# Reshaping a minibinder against an HK97 gp10 family phage protein

Our target was an HK97 gp10 family phage protein from Clostridioides, or possibly one domain of it: MSMEWNGFSELQQKLENLEKKVSNEIVDKALDGGSEVLLNGQKETVSVLTGNLLQSLGTFDKKGSGANKKVNVGIAHNQNRAATYGYYQEYGTTKMAGTSWMRRAWNMKIGEASSKIKEVLKESLKR

We began with this 65-residue minibinder: QFSLALQAAFSPNGFGISFSFEALLVFLVVEEYVEENDDDEEEEEEEEELMERLMEWAEERRRRR

Backbone model:
């Protein structure tokens, strides 16, 4: 007899049910809302570094459809090697300690992003 | 702490975090489940494990073609 909990099957089913109920419009609204919250967090954490990084922030490589849709949030313009510099600022080098500016932004904003998405889904699914 | 939806993306177009709708759904579904099971101190570890497992299942499901 398996020792896995029956609640995991319920989680799988709930995920599938939600995926079937969301339209492209709902997905776009949720992603746009969540990515905006995360981007604002990055603007806060990166603003203690340089104006060049701040000016480079945005979204890029929005791809997919339905529940598979995704977007990247971060350094969206690689002029003057901003993406490389942003990488070094996140992880650090032998000469410089990393600032974890993306991880800090995520930790700071994930609760607000989750709340925004709950509101979008609640409105759209009449819960 | 929660890193399941946090995937770095480094490409010619930029460097950032990949932000997917499916990962957000996983987060939401697991968060609601954990809130129903009132266990404050173990919540973060159990929540992260559940999120990782559910995301792995969803990714494996998507790869089956």
């Amino acid at each position: 007899m398996s020792m896995e909990w029956n609640g995991f099957s319920e989680l799988q089913q709930k995920l599938e049910n939600l995926e079937k109920k969301v339209s492209n419009e709902i997905v776009d609204k949720a992603l746009d809302g969540g990515s905006e919250v995360l981007l604002n967090g990055q603007k806060e954490t990166v603003s203690v570094l340089t104006g060049n990084l701040l000016q480079s922030l945005g979204t890029f490589d929005k791809k997919g459809s339905g529940a598979n849709k995704k977007v990247n949030v971060g350094i969206a313009h690689n002029q003057n090697r901003a993406a490389t510099y942003g990488y070094y600022q996140e992880y650090g080098t032998t000469k410089m300690a990393g600032t974890s500016w993306m991880r800090r932004a995520w930790n700071m904003k994930i609760g607000e992003a989750s709340s925004k998405i709950k509101e979008v889904l609640k409105e759209s699914l009449k819960r | 702490q929660f890193s399941l939806a946090l995937q770095a993306a480094f490409s010619p177009n930029g460097f950032g975090i990949s932000f997917s709708f499916e990962a957000l759904l996983v987060f939401l579904v697991v968060e609601e489940y954990v809130e129903e099971n009132d266990d404050d101190e173990e919540e973060e570890e159990e929540e992260e494990e559940l999120m990782e497992r559910l995301m792995e299942w969803a990714e494996e499901r998507r790869r089956r073609r």

The binder laid an extended strand along the target's Lys69 to Ile75, pairing backbone to backbone. Its second and third helices covered a largely nonpolar face around the target's Phe8, Leu11, Leu15 and Ile117, while its N-terminal end reached the target's Trp106.

Every structure and binding effect here was computed, and none was measured. Each variant was built on the best design so far, which we'll call the reference, and compared with it.

## L6I and G16Y

Under L6I and G16Y, predicted binding was essentially unaffected. In the binder's first helix, Leu6 had rested on the target's Arg103 and Trp106, and isoleucine kept only the tryptophan. On the strand, tyrosine put a ring against the target's Phe60 and Asn72, which glycine had hardly reached. Gain and loss may have cancelled, and we kept the reference.

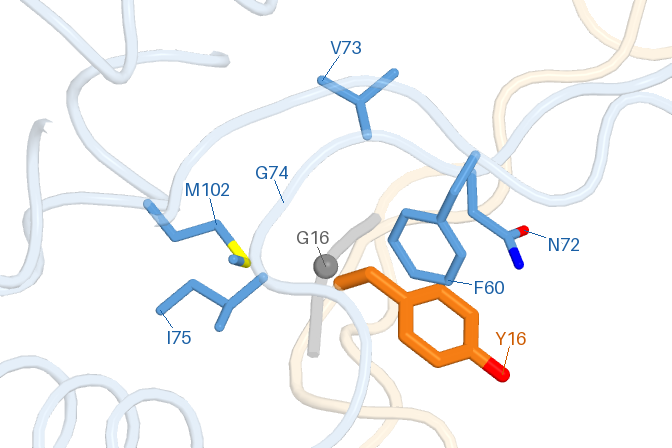
G16Y near the target's Phe60 and Asn72, with the old side chain in gray, the new one in orange and target residues in blue. Throughout, dashed lines are the polar contacts of just the one model drawn; the discussion ignores those that don't recur across predictions.

## F15Y and V29L

We computed F15Y with V29L against the reference, and the outcome was flat for binding. The binder's loop residue Phe15 sat among the target's Ala83, Tyr87, Glu90, Tyr91 and Met102; tyrosine stayed there but let go of Glu90 and Tyr91. In the second helix, the longer Leu29 traded the target's Leu11 for Leu15 and Leu18. Neither mutation was carried forward.

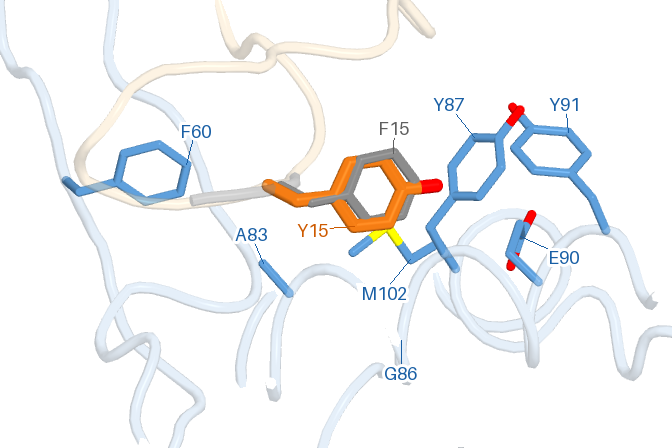
F15Y among the target's Ala83, Tyr87, Glu90, Tyr91 and Met102.

## S20Y and V26I

With S20Y and V26I, modelled binding came out about equal to the reference. On the binder's strand, Ser20 had only grazed the target, whereas tyrosine lay against its Lys70. Ile26, in the second helix, met the target's Leu15 just as valine had. The added bulk brought no clear benefit, so the reference stood.

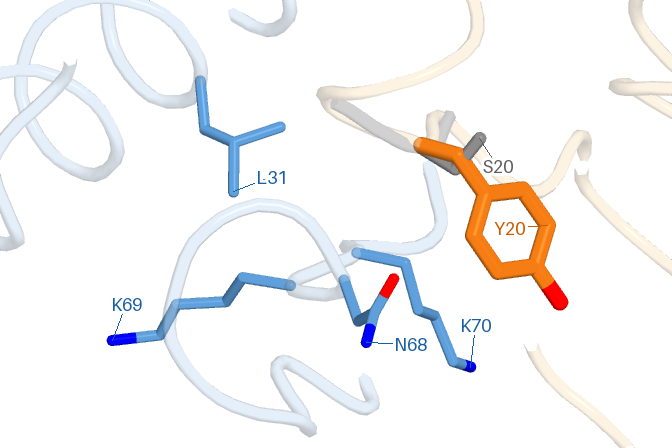
S20Y beside the target's Lys69 and Lys70.

## L24V

Under L24V, predicted binding was better. This position in the binder's second helix leaned on the target's Ile117 both before and after. The visible gains came elsewhere: the binder's Leu4 settled against the target's Trp106 and Ile110, with a backbone hydrogen bond to Trp106, while the binder's Phe19 left that tryptophan. Perhaps the shorter side chain let its surroundings fit more comfortably. This variant became the reference.

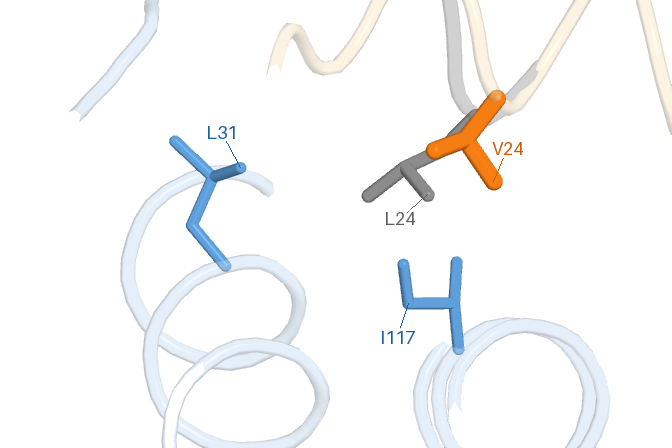
L24V near the target's Leu31 and Ile117.

## E22V

For E22V, the computed outcome was negative for binding. The binder's Glu22, early in the second helix, sat near the target's Glu19, so you might have expected that removing a like charge would help. Valine kept the backbone hydrogen bond to the target's Ala67 and even packed against it, but the binder's Leu4 lost its hold. The local contacts didn't explain the setback, and glutamate stayed.

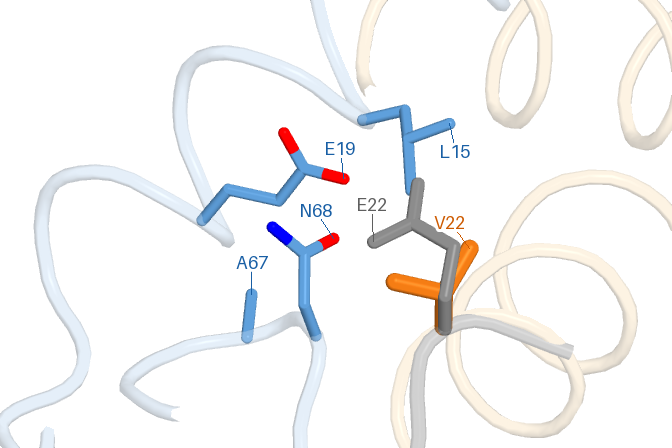
E22V between the target's Glu19 and Ala67.

## F15N

With F15N, predicted binding came out level with the reference. The small, polar asparagine gave up all the ring's packing around the target's Tyr87, Tyr91 and Met102, retaining just the backbone hydrogen bond to its Ile75. The binder's Leu4 disengaged, but its Leu6 and Ala8 made new contacts with the target's Trp106, which may have compensated. We kept phenylalanine.

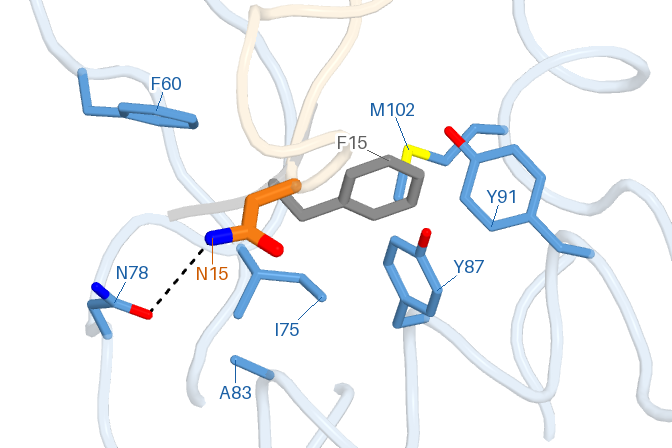
F15N near the target's Ile75, Tyr87, Tyr91 and Met102.

## R53E

Under R53E, modelled binding was about unchanged. Arginine and glutamate alike rested on the target's Phe8 from the binder's third helix. That suggests the contact used the side chain's hydrocarbon stem more than its charged tip. The reference remained.

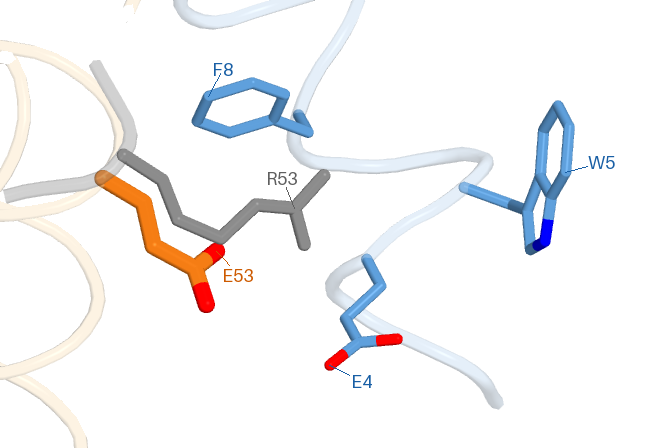
R53E near the target's Glu4, Trp5 and Phe8.

## G14E

We computed G14E against the reference, and the result was unfavorable for binding. The binder's loop residue Gly14 had skimmed the target around Ile75 and His77. Glutamate reached the target's Tyr87, while the binder's Phe10 moved onto the target's Trp106 and Ile110, and its Leu4 left them. The loop may have needed glycine's small size or backbone freedom, and we retained it.

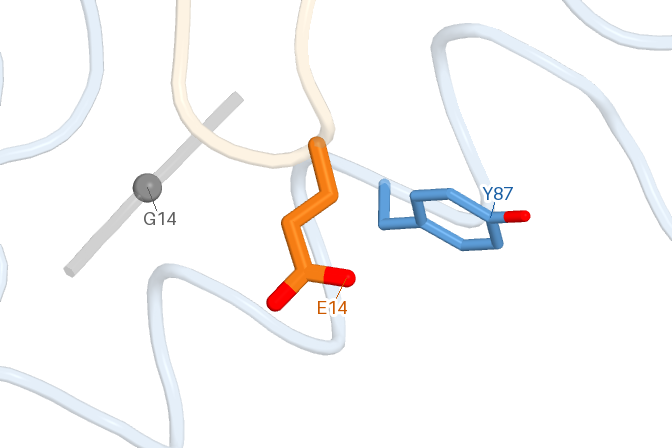
G14E beside the target's Tyr87, with the old binder laid onto the new pose.

## E22A

With E22A, predicted binding came out weaker than for the reference. Alanine, like valine, removed the charge near the target's Glu19 and preserved the backbone bond to its Ala67, and again the binder's Leu4 loosened. Since alanine suits helices well, valine's branching could not account for both results. Glutamate may have favored the start of this helix, as acidic residues often do, and it stayed.

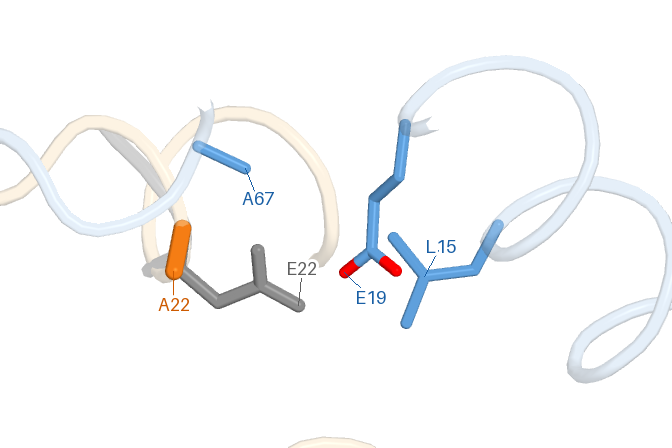
E22A near the target's Leu15, Glu19 and Ala67.

## Y33P and R62W

Under Y33P and R62W, predicted binding was far worse, and no reliable bound arrangement emerged. The binder's Tyr33 had covered the target's Gly7 and Leu11, and its Arg62 had hydrogen-bonded to the target's Asn68. Proline could have broken the second helix, and tryptophan could have spoiled the third helix's polar contact. We couldn't separate the two, and dropped both.

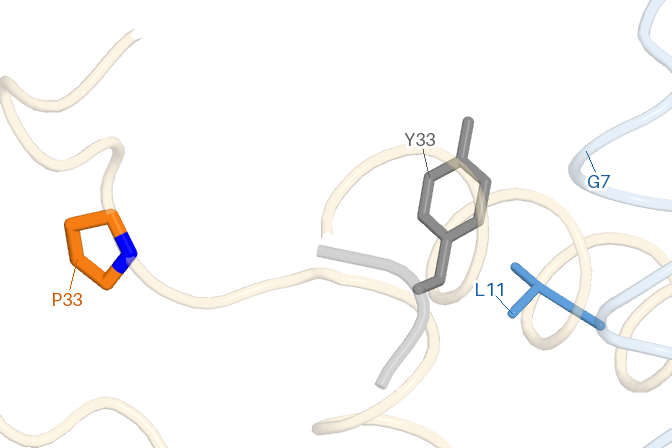
Y33P near the target's Gly7 and Leu11, with the variant laid onto the earlier design's pose.

## L4Q and F19R

For L4Q with F19R, the computed effect on binding was negative. The binder shifted, and neither new residue held a stable contact. Its Leu4 had lain on the target's Trp106 and Ile110, while its strand residue Phe19 had filled a hollow lined by the target's Leu31, Leu38, Val71 and Ile117. Arginine's charge would be poorly suited to that nonpolar lining, though glutamine may have contributed too. Both were discarded.

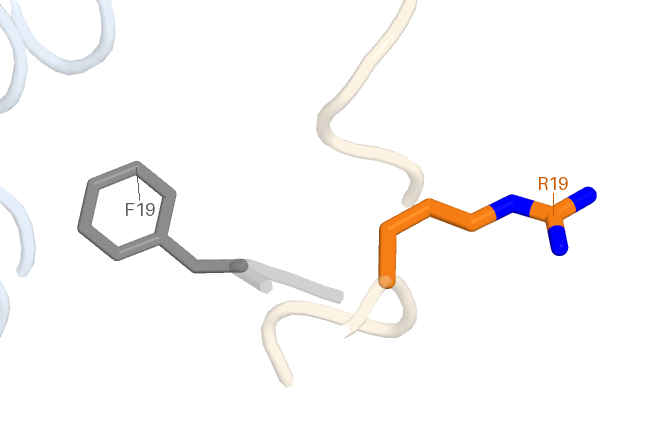
F19R with the old binder laid onto the new pose, and no target residue close enough to be drawn.

## V26I and E31R

With V26I and E31R, both in the binder's second helix, predicted binding came out stronger than for the reference. Ile26 kept valine's contact with the target's Leu15. Arg31 gave up glutamate's salt bridge to the target's Lys118 and found no lasting partner. Elsewhere, the binder's Val24 gained the target's Ser114, and its Glu36 no longer sat near the target's Glu10. Relief of that repulsion may have helped, but neither mutation could be credited alone. The pair became our new reference.

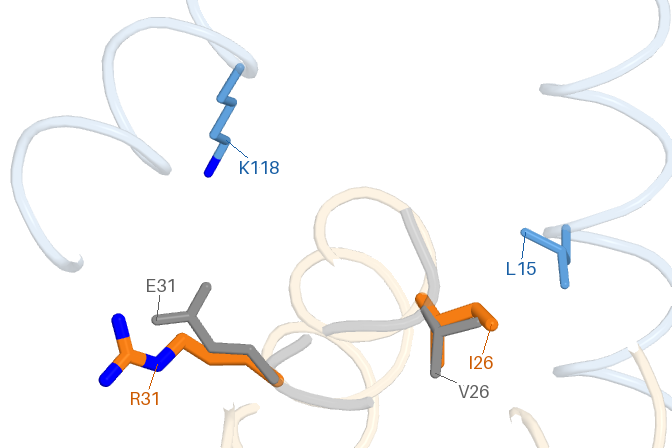
V26I and E31R beside the target's Leu15 and Lys118.

## S20Q and E49T

Under S20Q and E49T, modelled binding was worse. Gln20 reached from the binder's strand to the target's Lys70, as tyrosine had earlier. Position 49, in the third helix, had no consistent target contact either way. Hydrogen bonds from the binder's Leu4 to the target's Trp106 and from its Ser11 to the target's Asp61 disappeared, but the cause was unclear. We kept neither mutation.

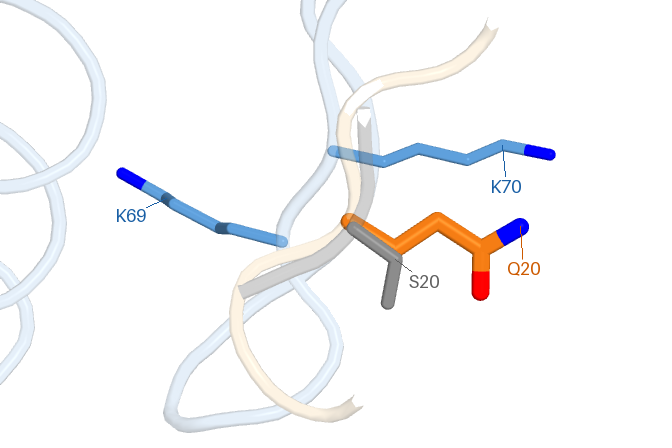
S20Q beside the target's Lys69 and Lys70.

## F15N and R53E

We computed F15N and R53E together against the reference, and the outcome was negative for binding. Asn15 again surrendered the packing around the target's Tyr87 and Tyr91. In this reference, the binder's Arg53 also touched the target's Met3 and hydrogen-bonded to its backbone, whereas glutamate kept only the target's Phe8. Each mutation had been neutral on the earlier reference, so either small costs added up or the new background mattered. Both were set aside.

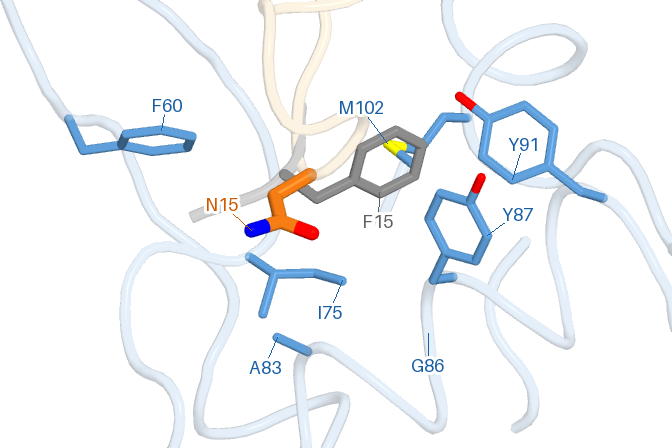
F15N near the target's Ile75, Tyr87, Tyr91 and Met102.

## P12L, F21L and V29L

With P12L, F21L and V29L, predicted binding came out stronger than for the reference. In the binder's first strand, Pro12 had just brushed the target's Asn78, whereas leucine lay across its Met102, Arg103 and Trp106. Leu21, opening the second helix, reached less far than phenylalanine but held the target's Val22, Val27 and Ala67. Leu29 exchanged the target's Leu11 for Lys14, Leu15 and Leu18.

The binder's Leu4 left the target's Trp106 as its Gln7 arrived there, so the Leu4 contact was evidently replaceable. Broader nonpolar coverage was a plausible reason for the gain, though no mutation was isolated. All three entered the reference.

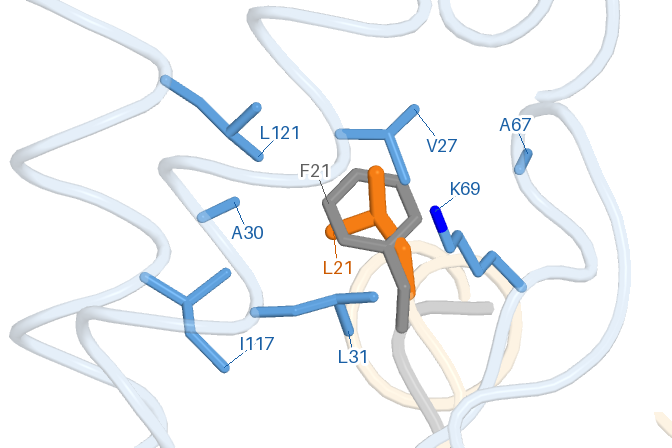
F21L among the target's Val27, Ala30, Leu31, Ala67 and Ile117.

## Q7V and V24M

Under Q7V and V24M, predicted binding was much worse. In the binder's first helix, valine lost glutamine's contact with the target's Trp106. Met24 stretched beyond the target's Ser114 and Ile117 to Trp106, Ile110 and Ala113, while the binder's Phe10 lost the target's Leu38, Ala113 and a backbone bond to Trp106. Methionine may have crowded Phe10, which would fit the earlier preference for valine over leucine, but Q7V could share the blame. We kept the reference.

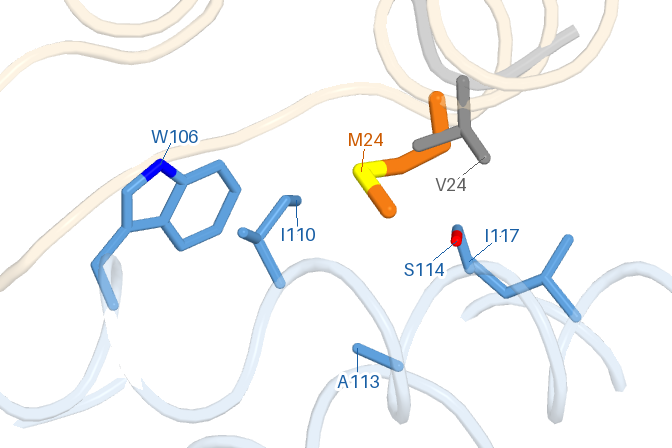
V24M near the target's Trp106, Ile110, Ala113, Ser114 and Ile117.

## The resulting design

The best design overall carried P12L, F21L, L24V, V26I, V29L and E31R. It was predicted to bind far better than the start, with a confidently modelled interface: QFSLALQAAFSLNGFGISFSLEAVLIFLLVREYVEENDDDEEEEEEEEELMERLMEWAEERRRRR

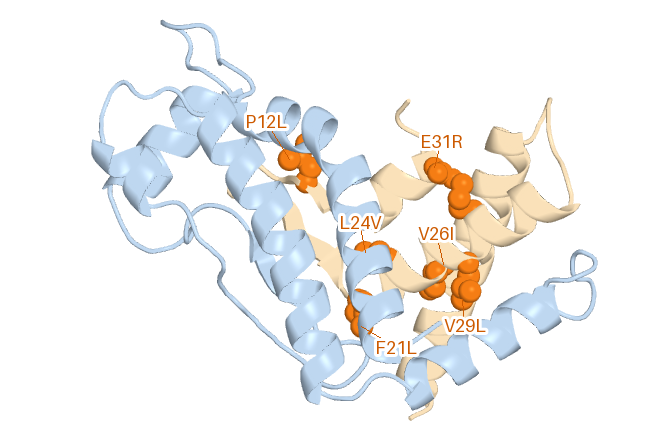
The whole final complex, with the target in pale blue, the binder in pale orange and side chains that differ from the start as orange spheres.

## What this target wants

The predictions favored a binder whose positions 15, 17, 19 and 21 paired their backbones with the target's Ile75, Val73, Val71 and Lys69, and whose Phe19 filled the nonpolar hollow alongside. In the best model, the binder's Phe10, Leu12 and Ile17 gathered around the target's Trp106. Aliphatic side chains at binder positions 25, 26 and 29 covered the target's Leu15, with the binder's Tyr33, Leu50, Leu54 and Trp57 continuing along that target helix. The binder's Arg61 met the target's Glu16 and Glu19 with a complementary charge.

Within the binder, the predictions also favored compact valine at 24, glycine at 14, and glutamate over valine or alanine at 22. Position 15 was more forgiving, though its ring remained the safer choice, and enlarging position 20 showed no benefit. On the less certain evidence of paired mutations, they argued against a charge at 19, a long side chain at 24, and proline at 33 together with tryptophan at 62.